# A minibinder against a Chitinophaga response regulator receiver domain

The target is a response regulator receiver domain-containing protein from Chitinophaga, and the sequence used may be just one domain of it.

Target sequence: MFLTLKGRKVWTNPVKLLPFLPRPPFFKDLGEPSGPRVLLALDNLAISRMLKQYLEWTGVSVTIVLTPEETIKIALSRSIDLVIYSTALSGSSDPLALLTGIRERGGKMPFIAIVEKDFNSHDDYIRQGVDDIIKKPLEIAELQRKIEQQLNKS

The site spans three helical stretches and nearby loops, with a largely hydrophobic middle and charged residues around the rim. The binder has 75 residues and meets the site mainly through its fourth helix.

Starting binder: DDEFYRLIDEFEDILEAGEPSDDFSSLLEDFPEAVRGRSADDKERARDILERAIDLTDDGEYEVFYLMLQIMLRQ

Modelled complex:
């Protein structure tokens, strides 16, 4: 299924992409406790589903949320080891207000911000407590490395 | 095969023109099946073309396919 944007079709239905994605490893769930819990809050469902499938293949557990409100709710109500949040979900709102809300309510997990290509506020975001930043377009090697870095912090 | 190279050539023409054509969405719709089963070199060429084309769209479409190719290439 496609959404039309400015008279152009857009890939928004991830079902068409599933046959092209890596198969989850058979042994991922064999007798093991769940891996680290990642909360994935992106502004594109197709990307979210591809990343969930890929990252679970690498050994983490991924929960997808689609709104800032769900992000805070799940981050605070579940045992989440890492939040990955697209600032595009905040629309015109300040995305750092979301992080402040999590921290004020006792959430201490690492927080990676996904930012648009023209982003230029890196030092400000780090100063305000963002643990790392990834610019779009997503590079899977960078994303995986930064996830592993945040999950391996003591 | 000829269909993969035809699509690559059409994307190269879009890159040369500097803006998307009316056929852009149709090309993207066909691209996943056209790269299915292609060699790593062909997939890498497709990935490189999409990386160069990503500034020609408003959002979304290139990111989805670009990420898909990156994931396929890590298999």
């Amino acid at each position: 299924m496609f959404l039309t944007l400015k008279g152009r079709k857009v890939w928004t239905n991830p079902v068409k992409l599933l046959p092209f994605l890596p198969r989850p490893p058979f042994f991922k769930d064999l007798g093991e406790p769940s891996g680290p819990r990642v909360l994935l809050a992106l502004d594109n469902l197709a990307i979210s589903r591809m990343l969930k499938q890929y990252l679970e293949w690498t050994g983490v557990s991924v929960t997808i949320v689609l709104t800032p409100e769900e992000t805070i709710k799940i981050a605070l109500s579940r045992s989440i080891d890492l939040v990955i949040y697209s600032t595009a979900l905040s629309g015109s709102s300040d995305p750092l207000a979301l992080l402040t809300g999590i921290r004020e309510r006792g959430g201490k997990m690492p927080f990676i911000a996904i930012v648009e290509k023209d982003f230029n506020s890196h030092d400000d975001y780090i100063r305000q407590g963002v643990d790392d930043i990834i610019k779009k377009p997503l590079e899977i090697a960078e994303l995986q490395r930064k996830i592993e870095q945040q999950l391996n912090k003591s | 095969d000829d269909e993969f190279y035809r699509l690559i050539d059409e994307f190269e023409d879009i890159l040369e023109a500097g803006e998307p054509s009316d056929d852009f969405s149709s090309l993207l719709e066909d691209f996943p099946e056209a790269v299915r089963g292609r060699s790593a070199d062909d997939k890498e060429r497709a990935r490189d073309i999409l990386e160069r084309a990503i500034d020609l769209t408003d959002d979304g479409e290139y990111e989805v396919f670009y990420l898909m190719l990156q994931i396929m290439l890590r298999q």

Every structure and every change in binding described here is predicted, not measured. At each step, a script makes replacements in the template, the best design so far.

## Helix 4 and its neighbours

Step 1 is Y66S+Q70E. Binder Y66 lies against target P137 and hydrogen-bonds to E139, while binder Q70 hydrogen-bonds to the backbone of target L138 and I140. If the pair is introduced, the predicted verdict for binding is severe impairment. No reliable docking arrangement emerges. Serine probably falls short of the tyrosine's partners, and glutamate cannot donate hydrogen bonds as glutamine does, but either could be responsible.

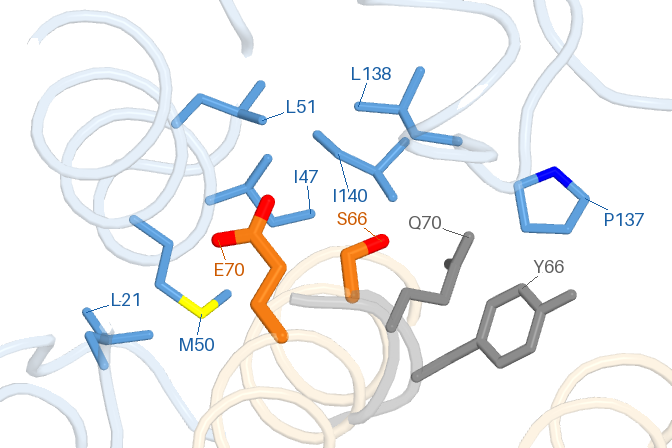
Q70E+Y66S is laid onto the template's pose near target P137, L138 and I140, with old side chains gray, new ones orange and target residues blue. Here and below, any dashes link polar atoms that lie close in one sampled model; a bond that most other predictions lack is treated as absent in the text.

Step 2 is D55E+M72I. Binder D55, in helix 3, forms a salt bridge with target K117, and M72, in helix 4, rests on target F20. In the event of these replacements, predicted affinity decreases. Neither new residue keeps a steady contact, and the binder shifts, pulling its I54, M68 and I71 off target P137, F20 and P22, respectively. Charge and hydrophobicity are conserved, so shape is the likely problem.

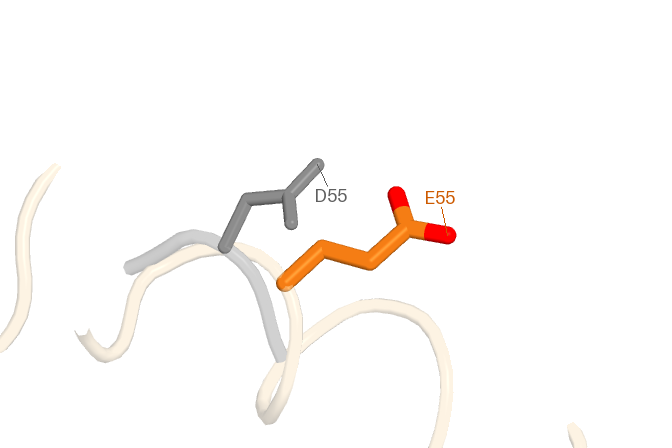
D55E is shown with the old binder laid onto the new pose and no target residue close enough to draw.

Step 3, M72P, changes only the methionine resting on target F20. The way I read the prediction, it is a heavy loss for binding. The complex has no dependable pose. Proline lacks both methionine's reach and a backbone amide hydrogen, so it probably gives up the contact and distorts the end of helix 4.

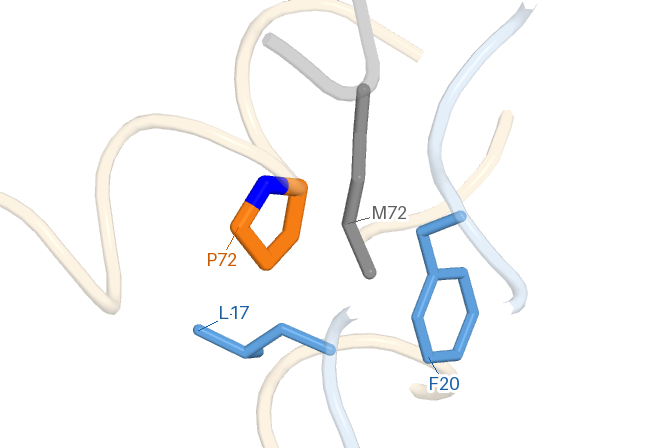
M72P is shown beside target L17 and F20.

## The rim of the site

Step 4 is E33L+E51Q. Binder E33, in helix 2, just grazes target F20, and E51, in helix 3, sits near the like charge of target E139. In comparison to the template, this binder shows a loss of predicted affinity. L33 finds no lasting partner, and Q51 only brushes E139. Removing a repulsion might have helped, and the contacts do not explain the loss.

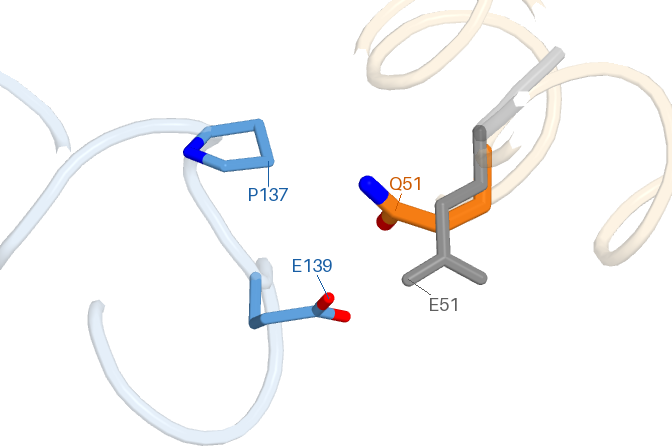
E51Q is shown near target P137 and E139, with the old binder laid onto the new pose.

Step 5, E33A, shortens that same glutamate at the edge of target F20. With it, the modelled association seems to deteriorate. A33 has no stable contact and the pose moves. Binder Q75 gains target Y54, but the D55 salt bridge to target K117 goes, as do the contacts of binder I54 with P137 and M68 with F20. E33 may help settle this particular template's pose indirectly.

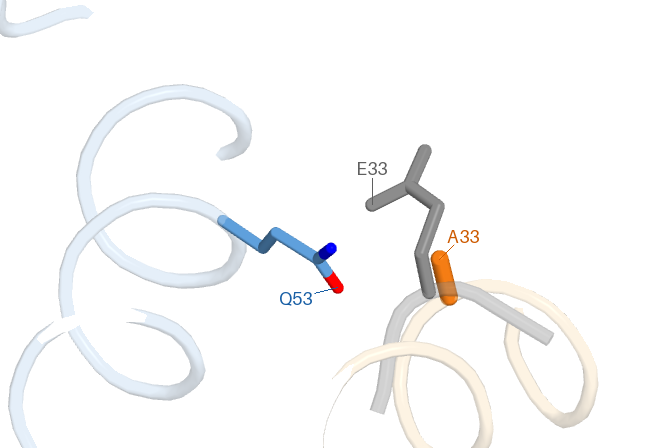
E33A is shown near target Q53, with the old binder laid onto the new pose.

Step 6 is L28F+R74Y. Binder L28, in helix 2, has no regular target partner, whereas R74, in helix 4, hydrogen-bonds to target Y54 and Q144 and lies across I140 and A141. Once both are in the sequence, predicted affinity is much lower. No convincing pose remains. A rigid tyrosine probably cannot reproduce arginine's hydrogen bonds, though F28 could also disturb the binder's fold.

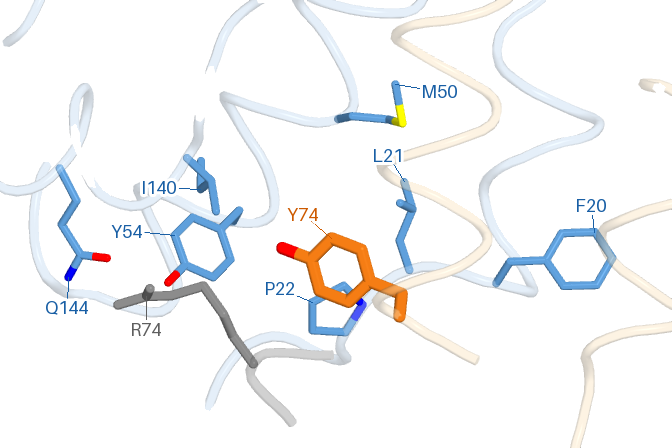
R74Y is laid onto the template's pose near target Y54, I140 and Q144.

Step 7, R36M, changes a binder loop residue that leans on target F20. If it is introduced, the predicted verdict is improvement. M36 keeps the same partner, and I infer that a flexible, uncharged side chain suits this hydrophobic spot without the cost of partly burying a charge. This design becomes the template.

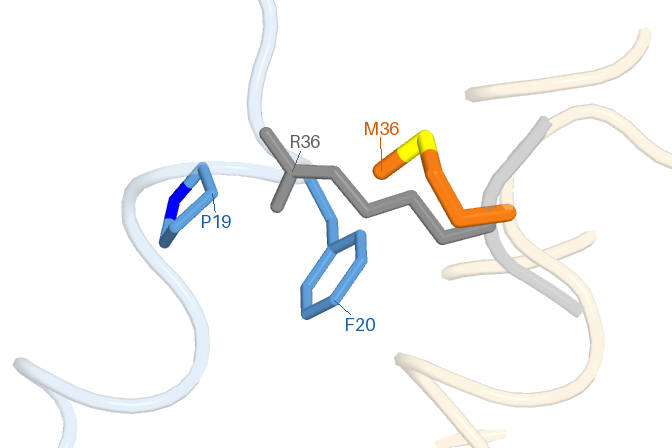
R36M is shown beside target P19 and F20.

## The central face of helix 4

Step 8, Y66M, removes the binder tyrosine that covers target P137 and hydrogen-bonds to E139. In the event of this replacement, computed affinity drops sharply. The binder finds no trustworthy pose. Methionine, like serine earlier, lacks a ring bearing a hydroxyl, which suggests that hydrophobicity alone is insufficient here.

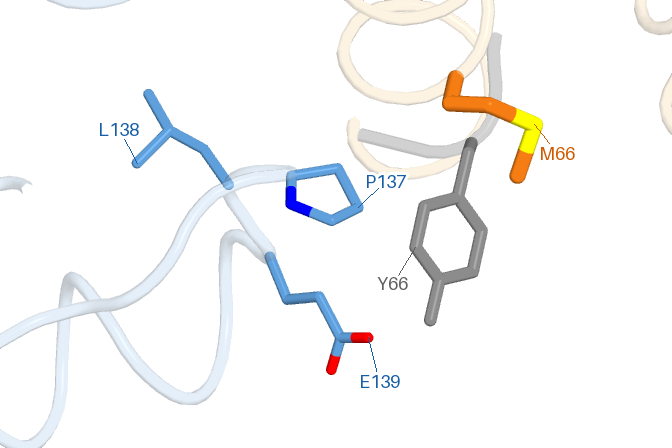
Y66M is shown beside target P137, L138 and E139.

Step 9 is E51Q+L67G. Binder E51 is the acid near target E139, and L67 nestles among target I47, M50, L51 and I140. As I read the prediction, the pair is a major loss for binding. No pose can be assigned with confidence. Glycine would empty a hydrophobic pocket and loosen the helix, making it my main suspect, though Q51 is never tested alone.

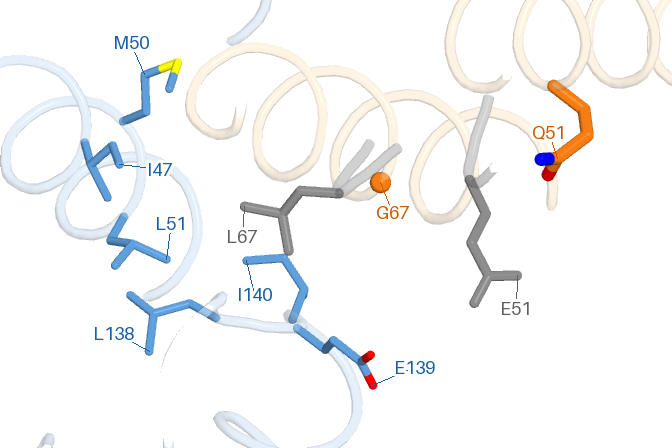
L67G+E51Q is shown with target I47, M50, L51, E139 and I140.

Step 10, V64F, enlarges a binder residue that touches target A46, I47 and M50. Compared with the template, this binder shows a large loss of predicted affinity. F64 keeps those partners and adds target V10, W11 and L17. However, binder L67 trades target I47 for L138, Q70 stops packing against I140, and R74 leaves A141. The ring probably wedges the helix out of its seat, so more contact at one position need not mean a better fit.

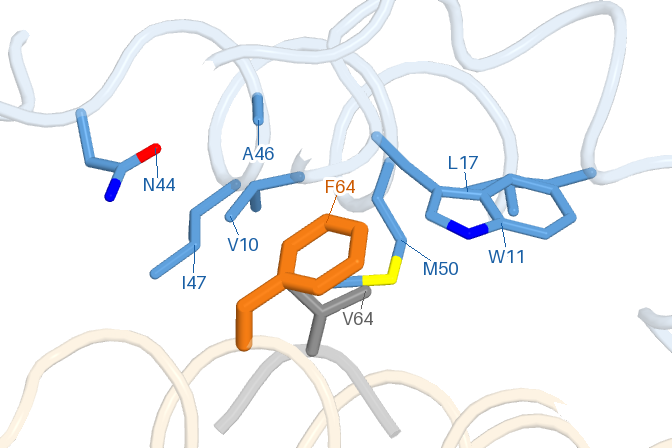
V64F is shown among target V10, W11, L17, A46, I47 and M50.

Step 11 is Y62F+F65W, both in helix 4. Binder Y62 makes no consistent target contact, and F65 touches target W11. With this pair, the modelled association seems to improve. F62 still has no partner, while W65 reaches target F20 and binder V64 picks up target L17. The larger indole plausibly fills this hydrophobic patch better, although F62 may contribute from within the binder. Both are carried forward.

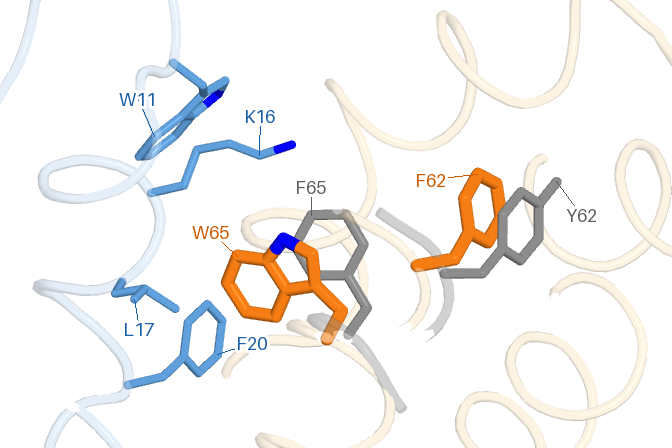
F65W+Y62F is shown near target W11, K16, L17 and F20.

Step 12 is L28F+L67D. Binder L28 still lacks a steady target contact, and L67 now sits among target I47, M50, L51, L138 and I140. Once these are in the sequence, predicted affinity is far lower. There is no credible pose. Burying a carboxylate there should be costly, and like glycine it removes leucine's hydrophobic bulk, but F28 again prevents a clean attribution.

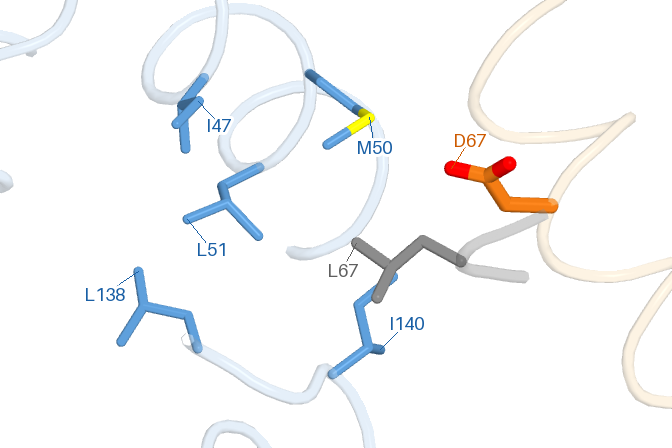
L67D is shown among target I47, M50, L51, L138 and I140.

## Around target F20 and the adjoining loops

Step 13 is P32V+M68A. Binder P32, in helix 2, contacts target F20, and M68, in helix 4, contacts target L17, F20, L21 and M50. If the pair is introduced, the predicted verdict is improvement. V32 has no persistent contact, and A68 keeps only M50. Alanine may leave room for binder W65, a helical turn away, or losing proline may steady helix 2, but the contacts alone do not explain the gain. Both join the template.

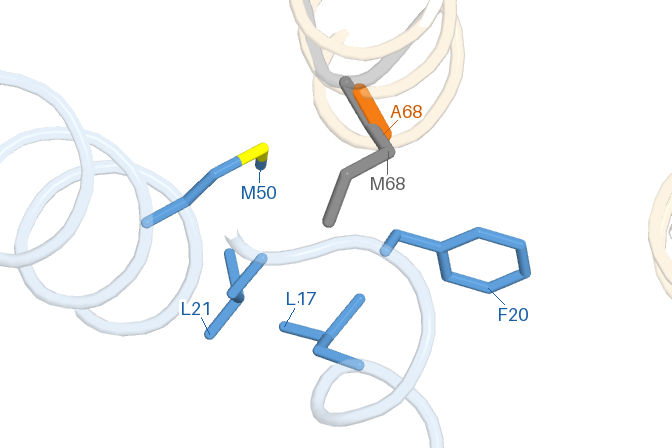
M68A is shown beside target L17, F20, L21 and M50.

Step 14 is M72I alone, replacing the methionine that still rests on target F20. In this event, predicted affinity falls steeply. I72 hardly reaches F20, and binder E61 loses target W11, although binder V64 gains target M50 and I71 gains L21. Together with the earlier isoleucine and proline variants, this suggests that the position needs a long, unbranched side chain.

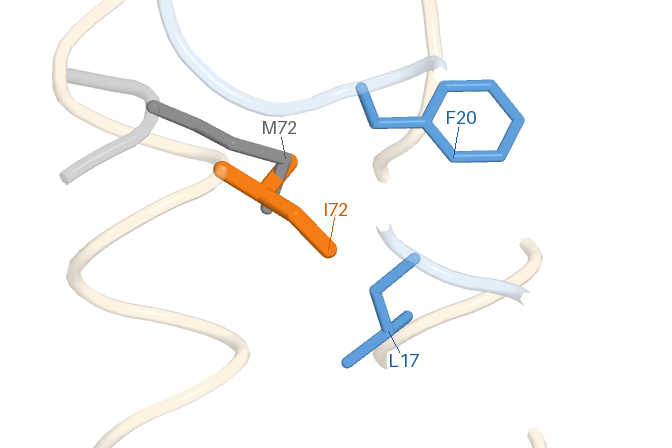
M72I is shown beside target L17 and F20.

Step 15 is G37D+G60D. Binder G37, in a loop, has no settled target contact, and G60, in helix 4, skims target N44. The way I see the prediction, this is essentially a non-event for binding. D37 remains unengaged and D60 still only skims N44, so both acids probably stay in solvent. The template is retained.

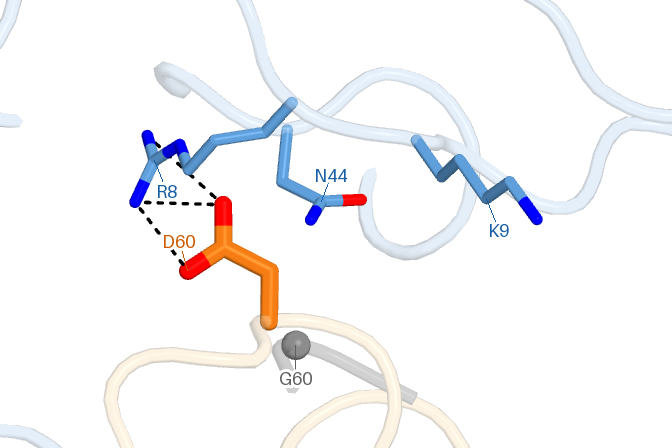
G60D is shown near target R8, K9 and N44.

Step 16 is Y5Q+E33A. Neither binder Y5, in helix 1, nor E33 holds a target contact in this template. In comparison to it, the variant shows about the same predicted affinity, and it is not adopted. Q5 has no partner, and A33 just brushes target K9. E33A was unfavorable earlier, so its effect may depend on the remodelled surroundings, or Y5Q may offset it.

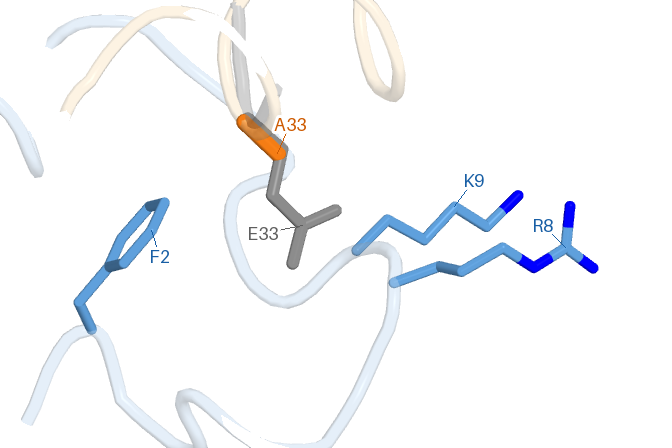
E33A is shown near target F2, R8 and K9, with the old binder laid onto the new pose.

## What the target wants

The best design comes from step 13 and carries P32V+R36M+Y62F+F65W+M68A. It is predicted to bind far better than the start, with a confidently modelled interface.

Final binder: DDEFYRLIDEFEDILEAGEPSDDFSSLLEDFVEAVMGRSADDKERARDILERAIDLTDDGEFEVWYLALQIMLRQ

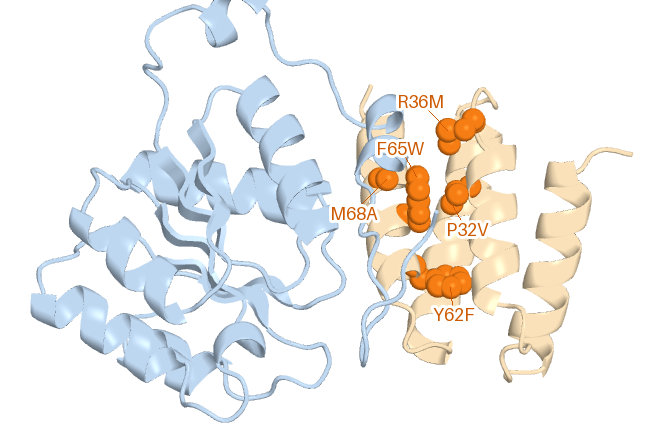
The final complex is shown with the target pale blue, the binder pale orange and side chains that differ from the start as orange spheres.

The predictions favor a closely fitted hydrophobic face on binder helix 4: a compact V64 against target A46 and I47, and L67 in the pocket lined by I47, M50, L51 and I140. Binder I71, never varied, extends this face to target P22 and Y54. Around target F20, they favor flexible methionines at binder positions 36 and 72. Tryptophan at 65, spanning target W11, L17 and F20 in the final model, and alanine at 68 also appear favorable, though each arrived with another replacement.

At the rim, the predictions favor keeping binder Y66 against target P137 and E139. With less direct evidence, they also support Q70 for the target backbone at L138 and I140, R74 for target Y54 and Q144, and D55 for target K117.

They argue against an aromatic ring at binder position 64, serine or methionine at 66, glycine or aspartate at 67, and isoleucine or proline at 72. Added acids at 37 and 60 are tolerated but bring no predicted benefit.